# Variants of a minibinder against a MoaD/ThiS family protein

The target is a MoaD/ThiS family protein from the TACK group.

Target sequence: MRVKFLGHLKNVFDDGLMFLSGVGGKRLRDVLLMVYDLLGGASNEVFDGSPEKIRPSILLLVNDVSYDILGLDYIVNEDDELVFIPAVHGG

Starting binder sequence: PPEPFSKEEIERLPEYSGEDRYEALSYLMRLAYRYEGETLSDEKIREIYSDPELLARARRIMLKFLREQFEISEDIAYQILYDMELVRRELQ

Structure prediction before any mutation:
């Protein structure tokens, strides 16, 4: 599974690219826990205190479908893609 | 609905670089148009930013997409729309 972090989130993990293997058939909540753990100290750039809470300013897409539509019980495929997109302003 | 970010919290958010902003907005715009049944090329995206009527339509499609597919505040949705104006200005 490919996980992408766009915008300034490219700085939180390995130029914005993370790879997970052996995740097919898992619930999205379990996959997000893996992402949370791999981000370590940078997890607060994406999550709001737990792996089940994405920060309000972050959009998450799972195989081009919004996380908010799918929910945490969605069963991922091994070839699904996660994309984290921050909403920011030019100020 | 969640409370919007305060003005001070918004001012502390990291700014996109111009290239990162264009990339992220292009990604979202392709999905928003696909939600409407349309496919965008890289060339069409650049055309949208250069034409005020096309950009106005793109902003409406994006806002509908953000409201219907995500649980985000109106403030965040309108900041994404403001970022589209920043891209227009940088390309002009």
């Amino acid at each position: 599974m490919r996980v992408k972090f766009l915008g300034h989130l490219k700085n939180v993990f390995d130029d914005g690219l993370m790879f997970l293997s052996g995740v097919g058939g898992k619930r999205l909540r379990d996959v997000l826990l893996m992402v949370y753990d791999l981000l370590g100290g940078a997890s607060n750039e994406v999550f709001d205190g737990s792996p089940e809470k994405i920060r309000p300013s972050i959009l998450l897409l799972v195989n081009d479908v919004s996380y908010d539509i799918l929910g945490l019980d969605y069963i991922v495929n091994e070839d699904d893609e996660l994309v984290f997109i921050p909403a920011v302003h030019g100020g | 609905p969640p409370e919007p970010f305060s003005k001070e919290e918004i001012e502390r958010l990291p700014e996109y670089s111009g290239e990162d902003r264009y990339e992220a907005l292009s990604y979202l715009m392709r999905l928003a148009y696909r939600y409407e049944g349309e496919t965008l090329s890289d060339e069409k995206i650049r055309e949208i930013y250069s034409d005020p009527e096309l950009l106005a339509r793109a902003r409406r499609i994006m806002l509908k997409f953000l409201r219907e597919q995500f649980e985000i505040s109106e403030d965040i949705a309108y900041q994404i729309l403001y970022d589209m104006e920043l891209v227009r200005r940088e390309l002009q």

All structures and binding effects here are computed predictions, not experimental measurements.

## 1. Positions 66, 68 and 83

The first mutant changes L to I at position 66, E to D at position 68 and D to N at position 83, and ranks worse than the start. The original residues only graze the target: binder L66 at L59, binder E68 at I69, and binder D83 at V88, H89 and G90. The mutant cannot be placed reliably, so contacts leave the loss unexplained.

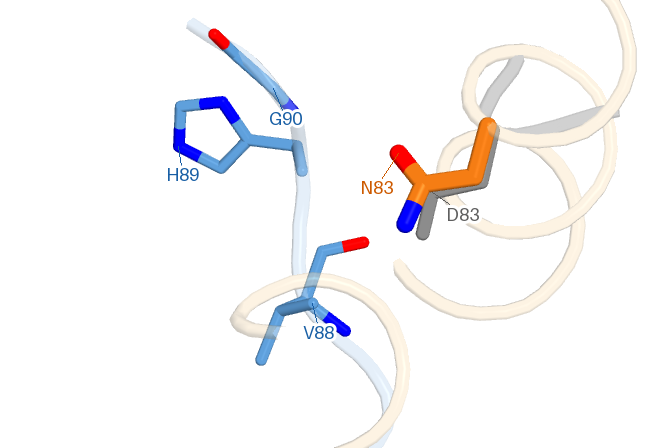
D to N at position 83, overlaid on the earlier pose near target V88, H89 and G90, with the old side chain gray, the new one orange and target residues blue. Here and below, any dashes link polar atoms that lie close in one sampled model; the discussion ignores those that don't recur across predictions.

## 2. Positions 10 and 15

With I to L at position 10 and E to D at position 15, predicted affinity is essentially unchanged. Binder I10 rests against target H89 and makes a backbone hydrogen bond to it, while binder E15 brushes the target's tail. Neither replacement keeps a stable contact, but binder Y16 gains packing against target H8, which may compensate. The start is retained.

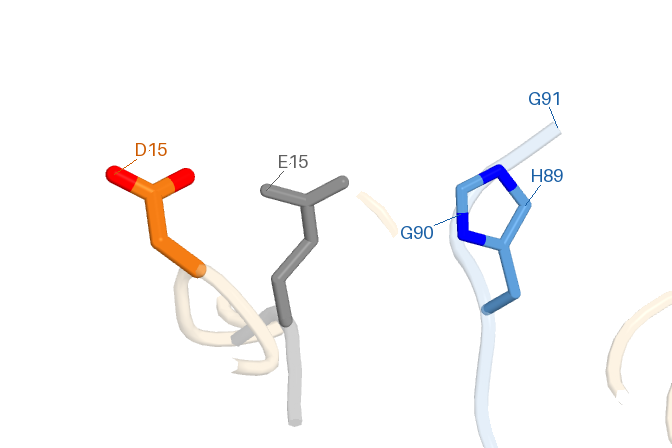
E to D at position 15, with target H89, G90 and G91.

## 3. Positions 16, 69 and 83

Combining Y to E at position 16, Q to E at position 69 and D to N at position 83 leaves the ranking about level. Binder residue 16 keeps target G7 but exchanges P86 and V88 for H8 and H89. Binder E69 keeps its backbone hydrogen bond to target S66 but releases I69, and binder N83 gains hydrogen bonds to target A87 and H89. Gains and losses may cancel, and the mutations are not kept.

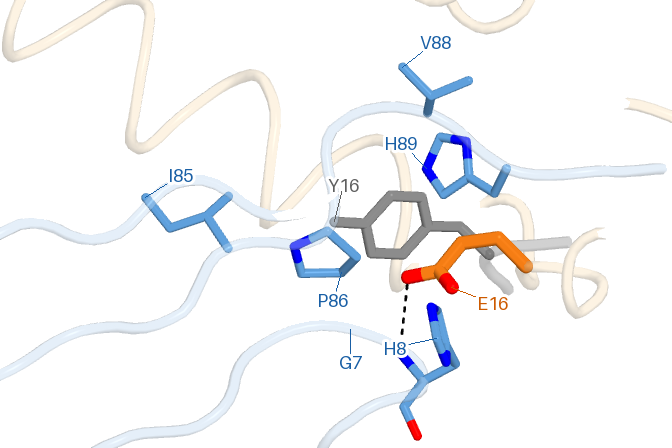
Y to E at position 16, with target G7, H8, P86, V88 and H89.

## 4. Positions 16, 69 and 79

Mutating Y to D at position 16, Q to R at position 69 and Q to G at position 79 brings a large predicted loss. Binder Y16 ordinarily covers target G7, P86 and V88, while the two glutamines meet target S66, I69 and H89. No dependable pose emerges. Lost aromatic packing and a helix-weakening glycine are plausible contributors.

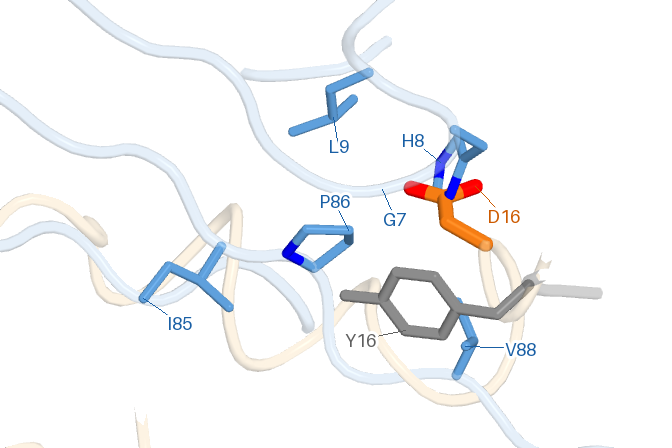
Y to D at position 16, overlaid on the earlier pose near target G7, P86 and V88.

## 5. Positions 11 and 86

A mutant with E to S at position 11 and L to R at position 86 is predicted to bind worse. Binder E11 and L86, both helical, only skim target H89 and G90, respectively. The mutant's placement is uncertain, and such marginal contacts offer no clear cause.

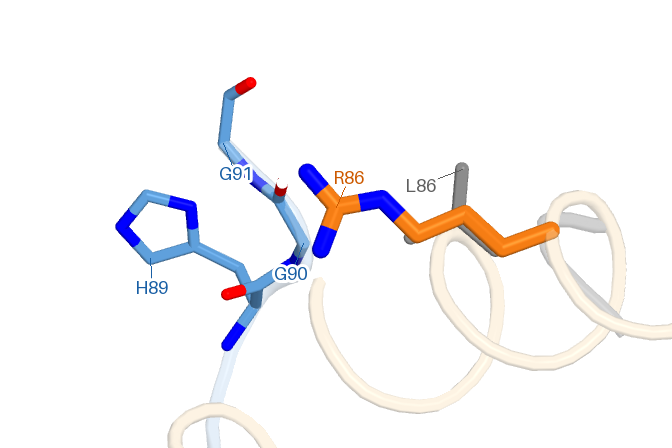
L to R at position 86, overlaid on the earlier pose near target H89, G90 and G91.

## 6. Positions 16, 20 and 68

Y to W at position 16, D to W at position 20 and E to Y at position 68 together make little difference in silico. The binder adopts another pose, without the packing of its Y16 or the salt bridge from its D20 to target K10. None of the new rings holds the target steadily, so the tie says little about their fit at the original site. The start remains the best design so far.

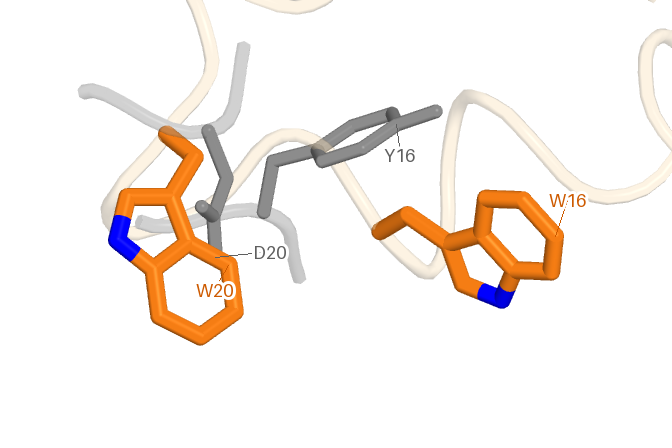
Y to W at position 16 and D to W at position 20, with the old binder overlaid on the new pose and no target residue nearby.

## 7. Positions 13, 15 and 69

Changing L to T at position 13, E to V at position 15 and Q to N at position 69 brings a large predicted gain. Binder L13, in helix 1, only grazes target R55 and A87, whereas T13 packs against target V88. Binder F5 also reaches V88, and binder E9 hydrogen-bonds to target S57. Binder V15 has no lasting contact, and N69 preserves the glutamine's contacts with target S66 and I69.

The smaller threonine may let helix 1 settle closer, though no mutation is tested alone. All three are carried forward.

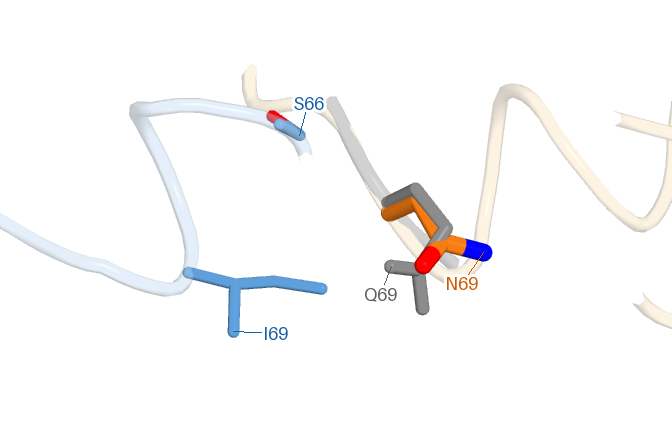
Q to N at position 69, with target S66 and I69.

## 8. Positions 16 and 28

After Y to L at position 16 and L to A at position 28, predicted affinity decreases sharply from the best design so far. Binder L16 still meets target G7, H8 and H89, but loses P86 and the hydrogen bond to H89. In helix 2, binder A28 no longer reaches target L59 and I85. Uncovering this hydrophobic pair is probably costly, although either mutation could contribute.

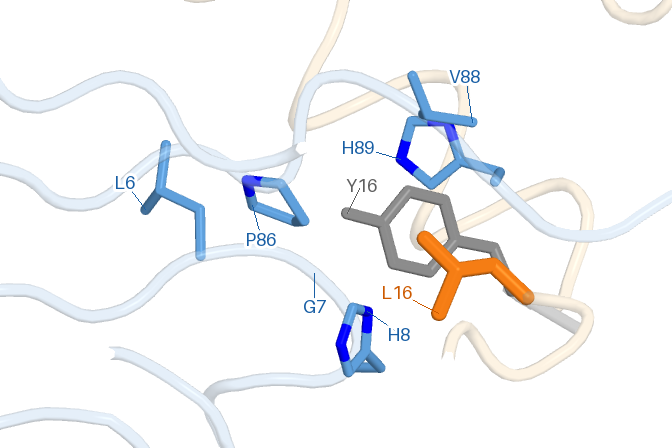
Y to L at position 16, with target G7, H8, P86 and H89.

## 9. Positions 14, 21 and 24

The mutant bearing P to Q at position 14, R to S at position 21 and A to H at position 24 underperforms in silico. The pose changes, and contacts from binder P14 to target H8 and from binder R21 to target H89 and G90 disappear. Binder A24 lies near target L6 and I85, where histidine may be too bulky.

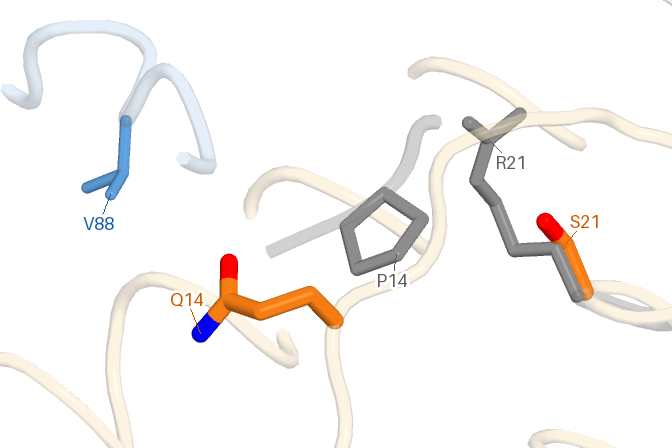
R to S at position 21 and P to Q at position 14, with target V88 and the old binder overlaid on the new pose.

## 10. Positions 13, 69 and 71

With T to R at position 13, N to L at position 69 and E to L at position 71, the design ranks far worse. Binder T13 normally contacts target V88, while binder N69 and E71 make backbone hydrogen bonds to target S66 and D68. Removing the negative charge beside D68 might seem helpful, yet this combination yields no trustworthy pose, and the cause stays unresolved.

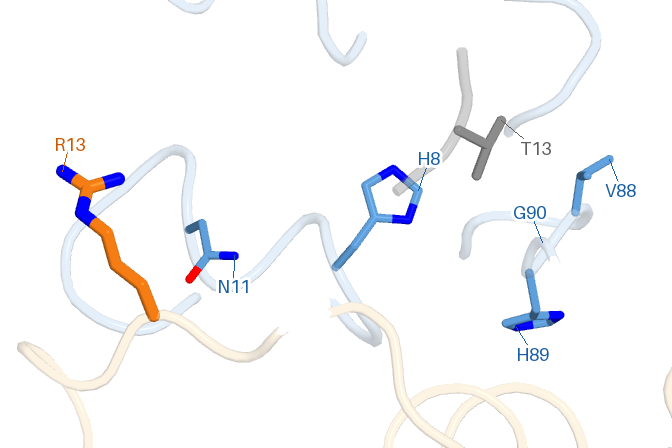
T to R at position 13, overlaid on the earlier pose near target H8, V88 and H89.

## 11. Positions 28, 34 and 83

L to Y at position 28, R to M at position 34 and D to A at position 83 leave predicted affinity roughly steady. The binder gives up packing against target L59 and I85, a salt bridge to target D64 and hydrogen bonds to target H89. Because it also changes pose, the tie does not show that those contacts are dispensable. The mutations are set aside.

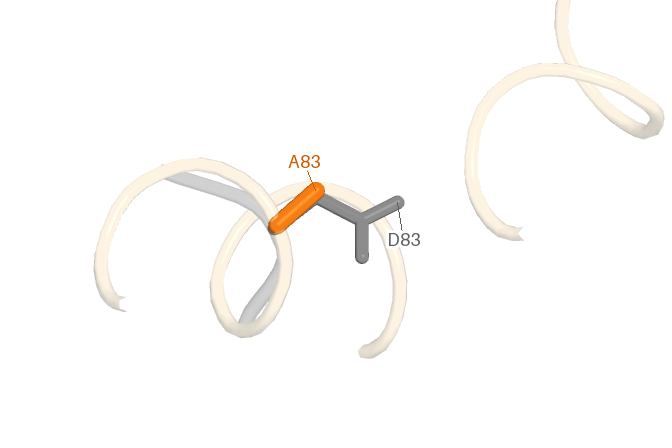
D to A at position 83, with the old binder overlaid on the new pose and no target residue nearby.

## 12. Positions 20, 24 and 66

Introducing D to R at position 20, A to S at position 24 and L to F at position 66 gives a binder predicted to bind far worse. Binder D20 lies against target G7 and pairs with target K10; the other two positions make only glancing contact. In the altered pose, none of the replacements engages steadily. Repulsion between arginine and K10 is one possible cause.

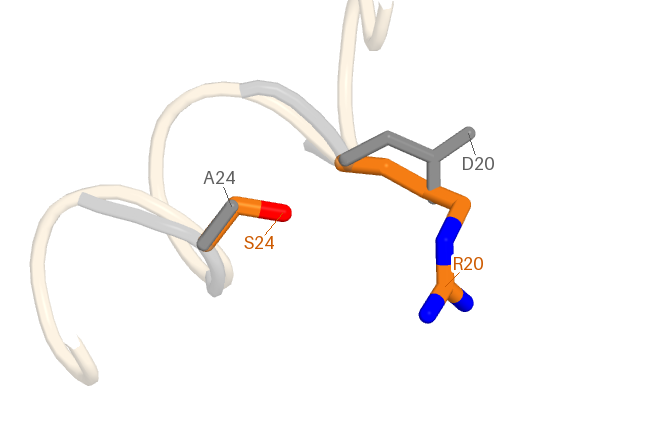
D to R at position 20 and A to S at position 24, with the old binder overlaid on the new pose and no target residue in range.

## 13. Positions 21, 65 and 83

The mutant with R to A at position 21, F to Y at position 65 and D to T at position 83 outperforms the best design so far in silico. Binder A21 gives up target H89 and G90, and binder T83 keeps packing against H89 without the aspartate's hydrogen bonds. Binder Y65 now brushes target L61 and D64.

Elsewhere, binder T13 gains target H8 and G90, and binder L86 gains H89, suggesting that packing can replace polar bonds around the target's tail. All three mutations are kept.

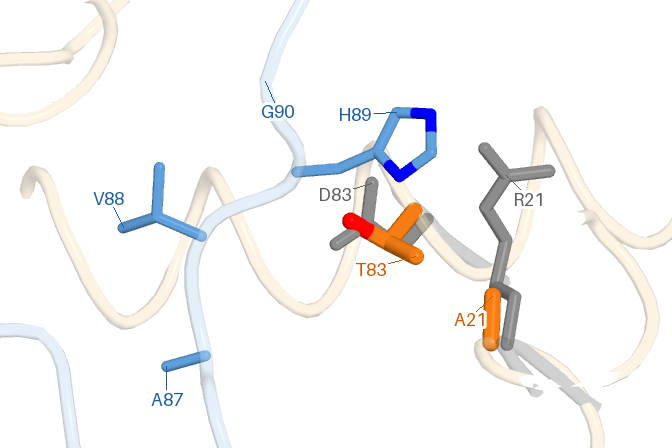
D to T at position 83 and R to A at position 21, with target A87 through G90.

## 14. Positions 80 and 83

I to K at position 80 with T to V at position 83 causes a large predicted loss. Both helix 5 residues nevertheless add contacts: binder K80 with target L59 and the P86 backbone, and binder V83 with target V88. Binder L86 loses target H89. Desolvating a lysine beside nonpolar target L59 and A87 may cost more than its hydrogen bond returns, though the valine could share responsibility.

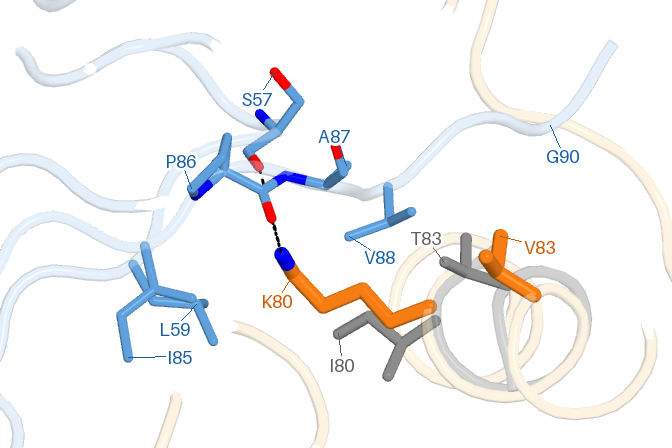
I to K at position 80 and T to V at position 83, with target L59, P86, A87 and V88.

## 15. Positions 23, 72 and 76

With E to A at position 23, I to L at position 72 and I to L at position 76, predicted affinity decreases. Alanine removes the salt bridge from binder E23 to target K10, and binder L72 loosens the packing against target L59. Binder L76 keeps target S57 and adds A87, apparently too little to compensate.

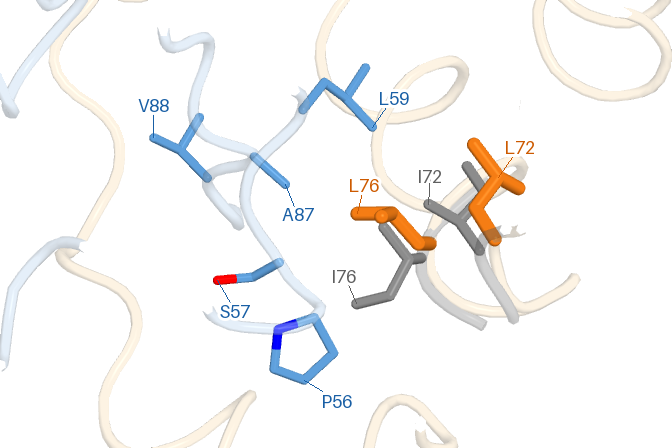
I to L at positions 76 and 72, with target S57, L59 and A87.

## 16. Positions 14, 72 and 79

The combination of P to F at position 14, I to V at position 72 and Q to Y at position 79 ranks worse. The original residues pack against target H8, L59 and V88, respectively, while their replacements make only faint contacts. The salt bridge from binder D20 to target K10 also disappears. Both substitutes tried at position 72 loosen the contact with L59, suggesting that isoleucine's shape fits better.

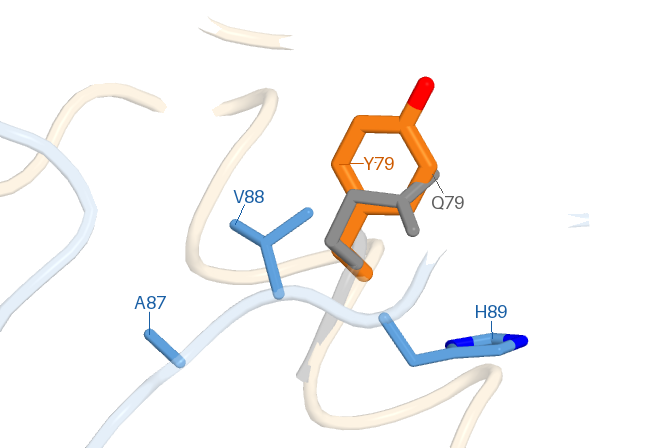
Q to Y at position 79, with target A87, V88 and H89.

## 17. Positions 27 and 76

Y to R at position 27 and I to T at position 76 decrease predicted affinity greatly. Binder Y27 spreads its ring over target L6, L61, V83 and I85 and hydrogen-bonds to target D64, while binder I76 rests against target S57. These contacts vanish as the pose shifts. Charged arginine probably suits that hydrophobic strand surface poorly, though its effect is not isolated.

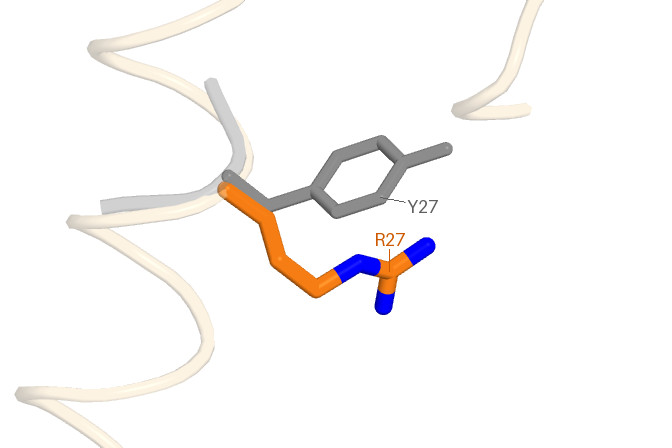
Y to R at position 27, with the old binder overlaid on the new pose and no target residue nearby.

## 18. Positions 16, 27 and 34

A mutant carrying Y to L at position 16, Y to R at position 27 and R to A at position 34 ranks far worse. The binder moves, losing the contacts of its Y27, the packing of its Y16 against target G7, H8 and H89, and the salt bridge from its R34 to target D64. Two large losses sharing one mutation strengthen the case for tyrosine at 27 without proving it.

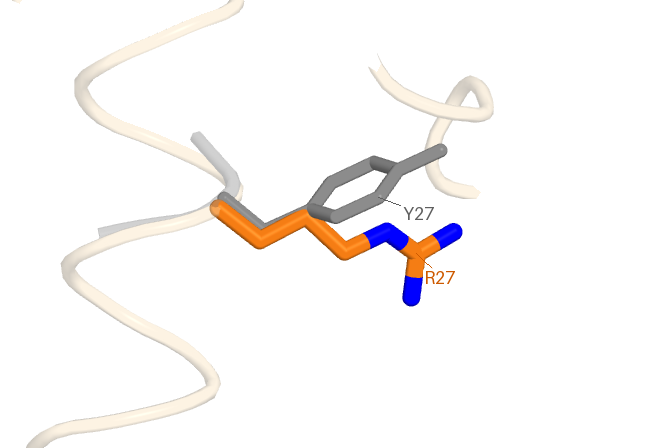
Y to R at position 27, with the old binder superposed on this mutant's pose and no target residue in range.

## 19. Positions 14 and 80

With P to N at position 14 and I to M at position 80, the design is predicted to bind better. Binder N14 loses the proline's contact with target H8, binder M80 keeps target A87, and binder E9 releases target R55 and S57. The contacts do not explain the gain, although flexible, uncharged methionine may fit more comfortably beside A87. Both mutations are kept.

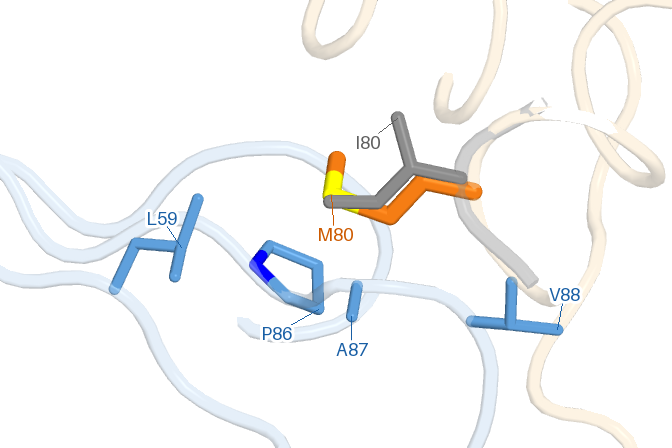
I to M at position 80, with target L59, P86, A87 and V88.

## The resulting design

Mutant 19 is the best overall and ranks far better than the start. It accumulates the mutations of mutants 7, 13 and 19, giving binder T13, N14, V15, A21, Y65, N69, M80 and T83, and its interface is predicted with confidence.

Final binder sequence: PPEPFSKEEIERTNVYSGEDAYEALSYLMRLAYRYEGETLSDEKIREIYSDPELLARARRIMLKYLRENFEISEDIAYQMLYTMELVRRELQ

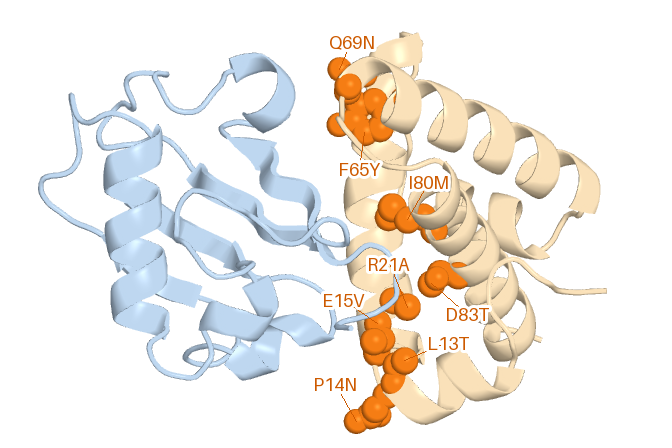
The final complex, with the target pale blue, the binder pale orange and side chains that differ from the start as orange spheres.

## What this target wants from a binder

The predictions favor hydrophobic cover for the target's strands at L6, L59, L61, V83 and I85, supplied by binder Y27, L28, L31 and F70. Complementary charges flank this patch: binder E23 pairs with target K10, and binder R34 with target D64. Binder D20 rests against target G7, while binder N69 and E71 make backbone hydrogen bonds to target S66 and D68.

Along helix 5, the models favor uncharged packing: binder I76 against target P56 and S57, binder Q79 against target V88, and binder M80 against target A87. Every predicted gain leaves the hydrophobic core intact and adjusts its surroundings, including threonines at binder positions 13 and 83.

The predictions disfavor combinations that put positive charge at binder positions 20, 27 or 80, shrink L28, replace I72 or remove the charge of E23. Because mutations always come in groups, each single-position preference remains an inference.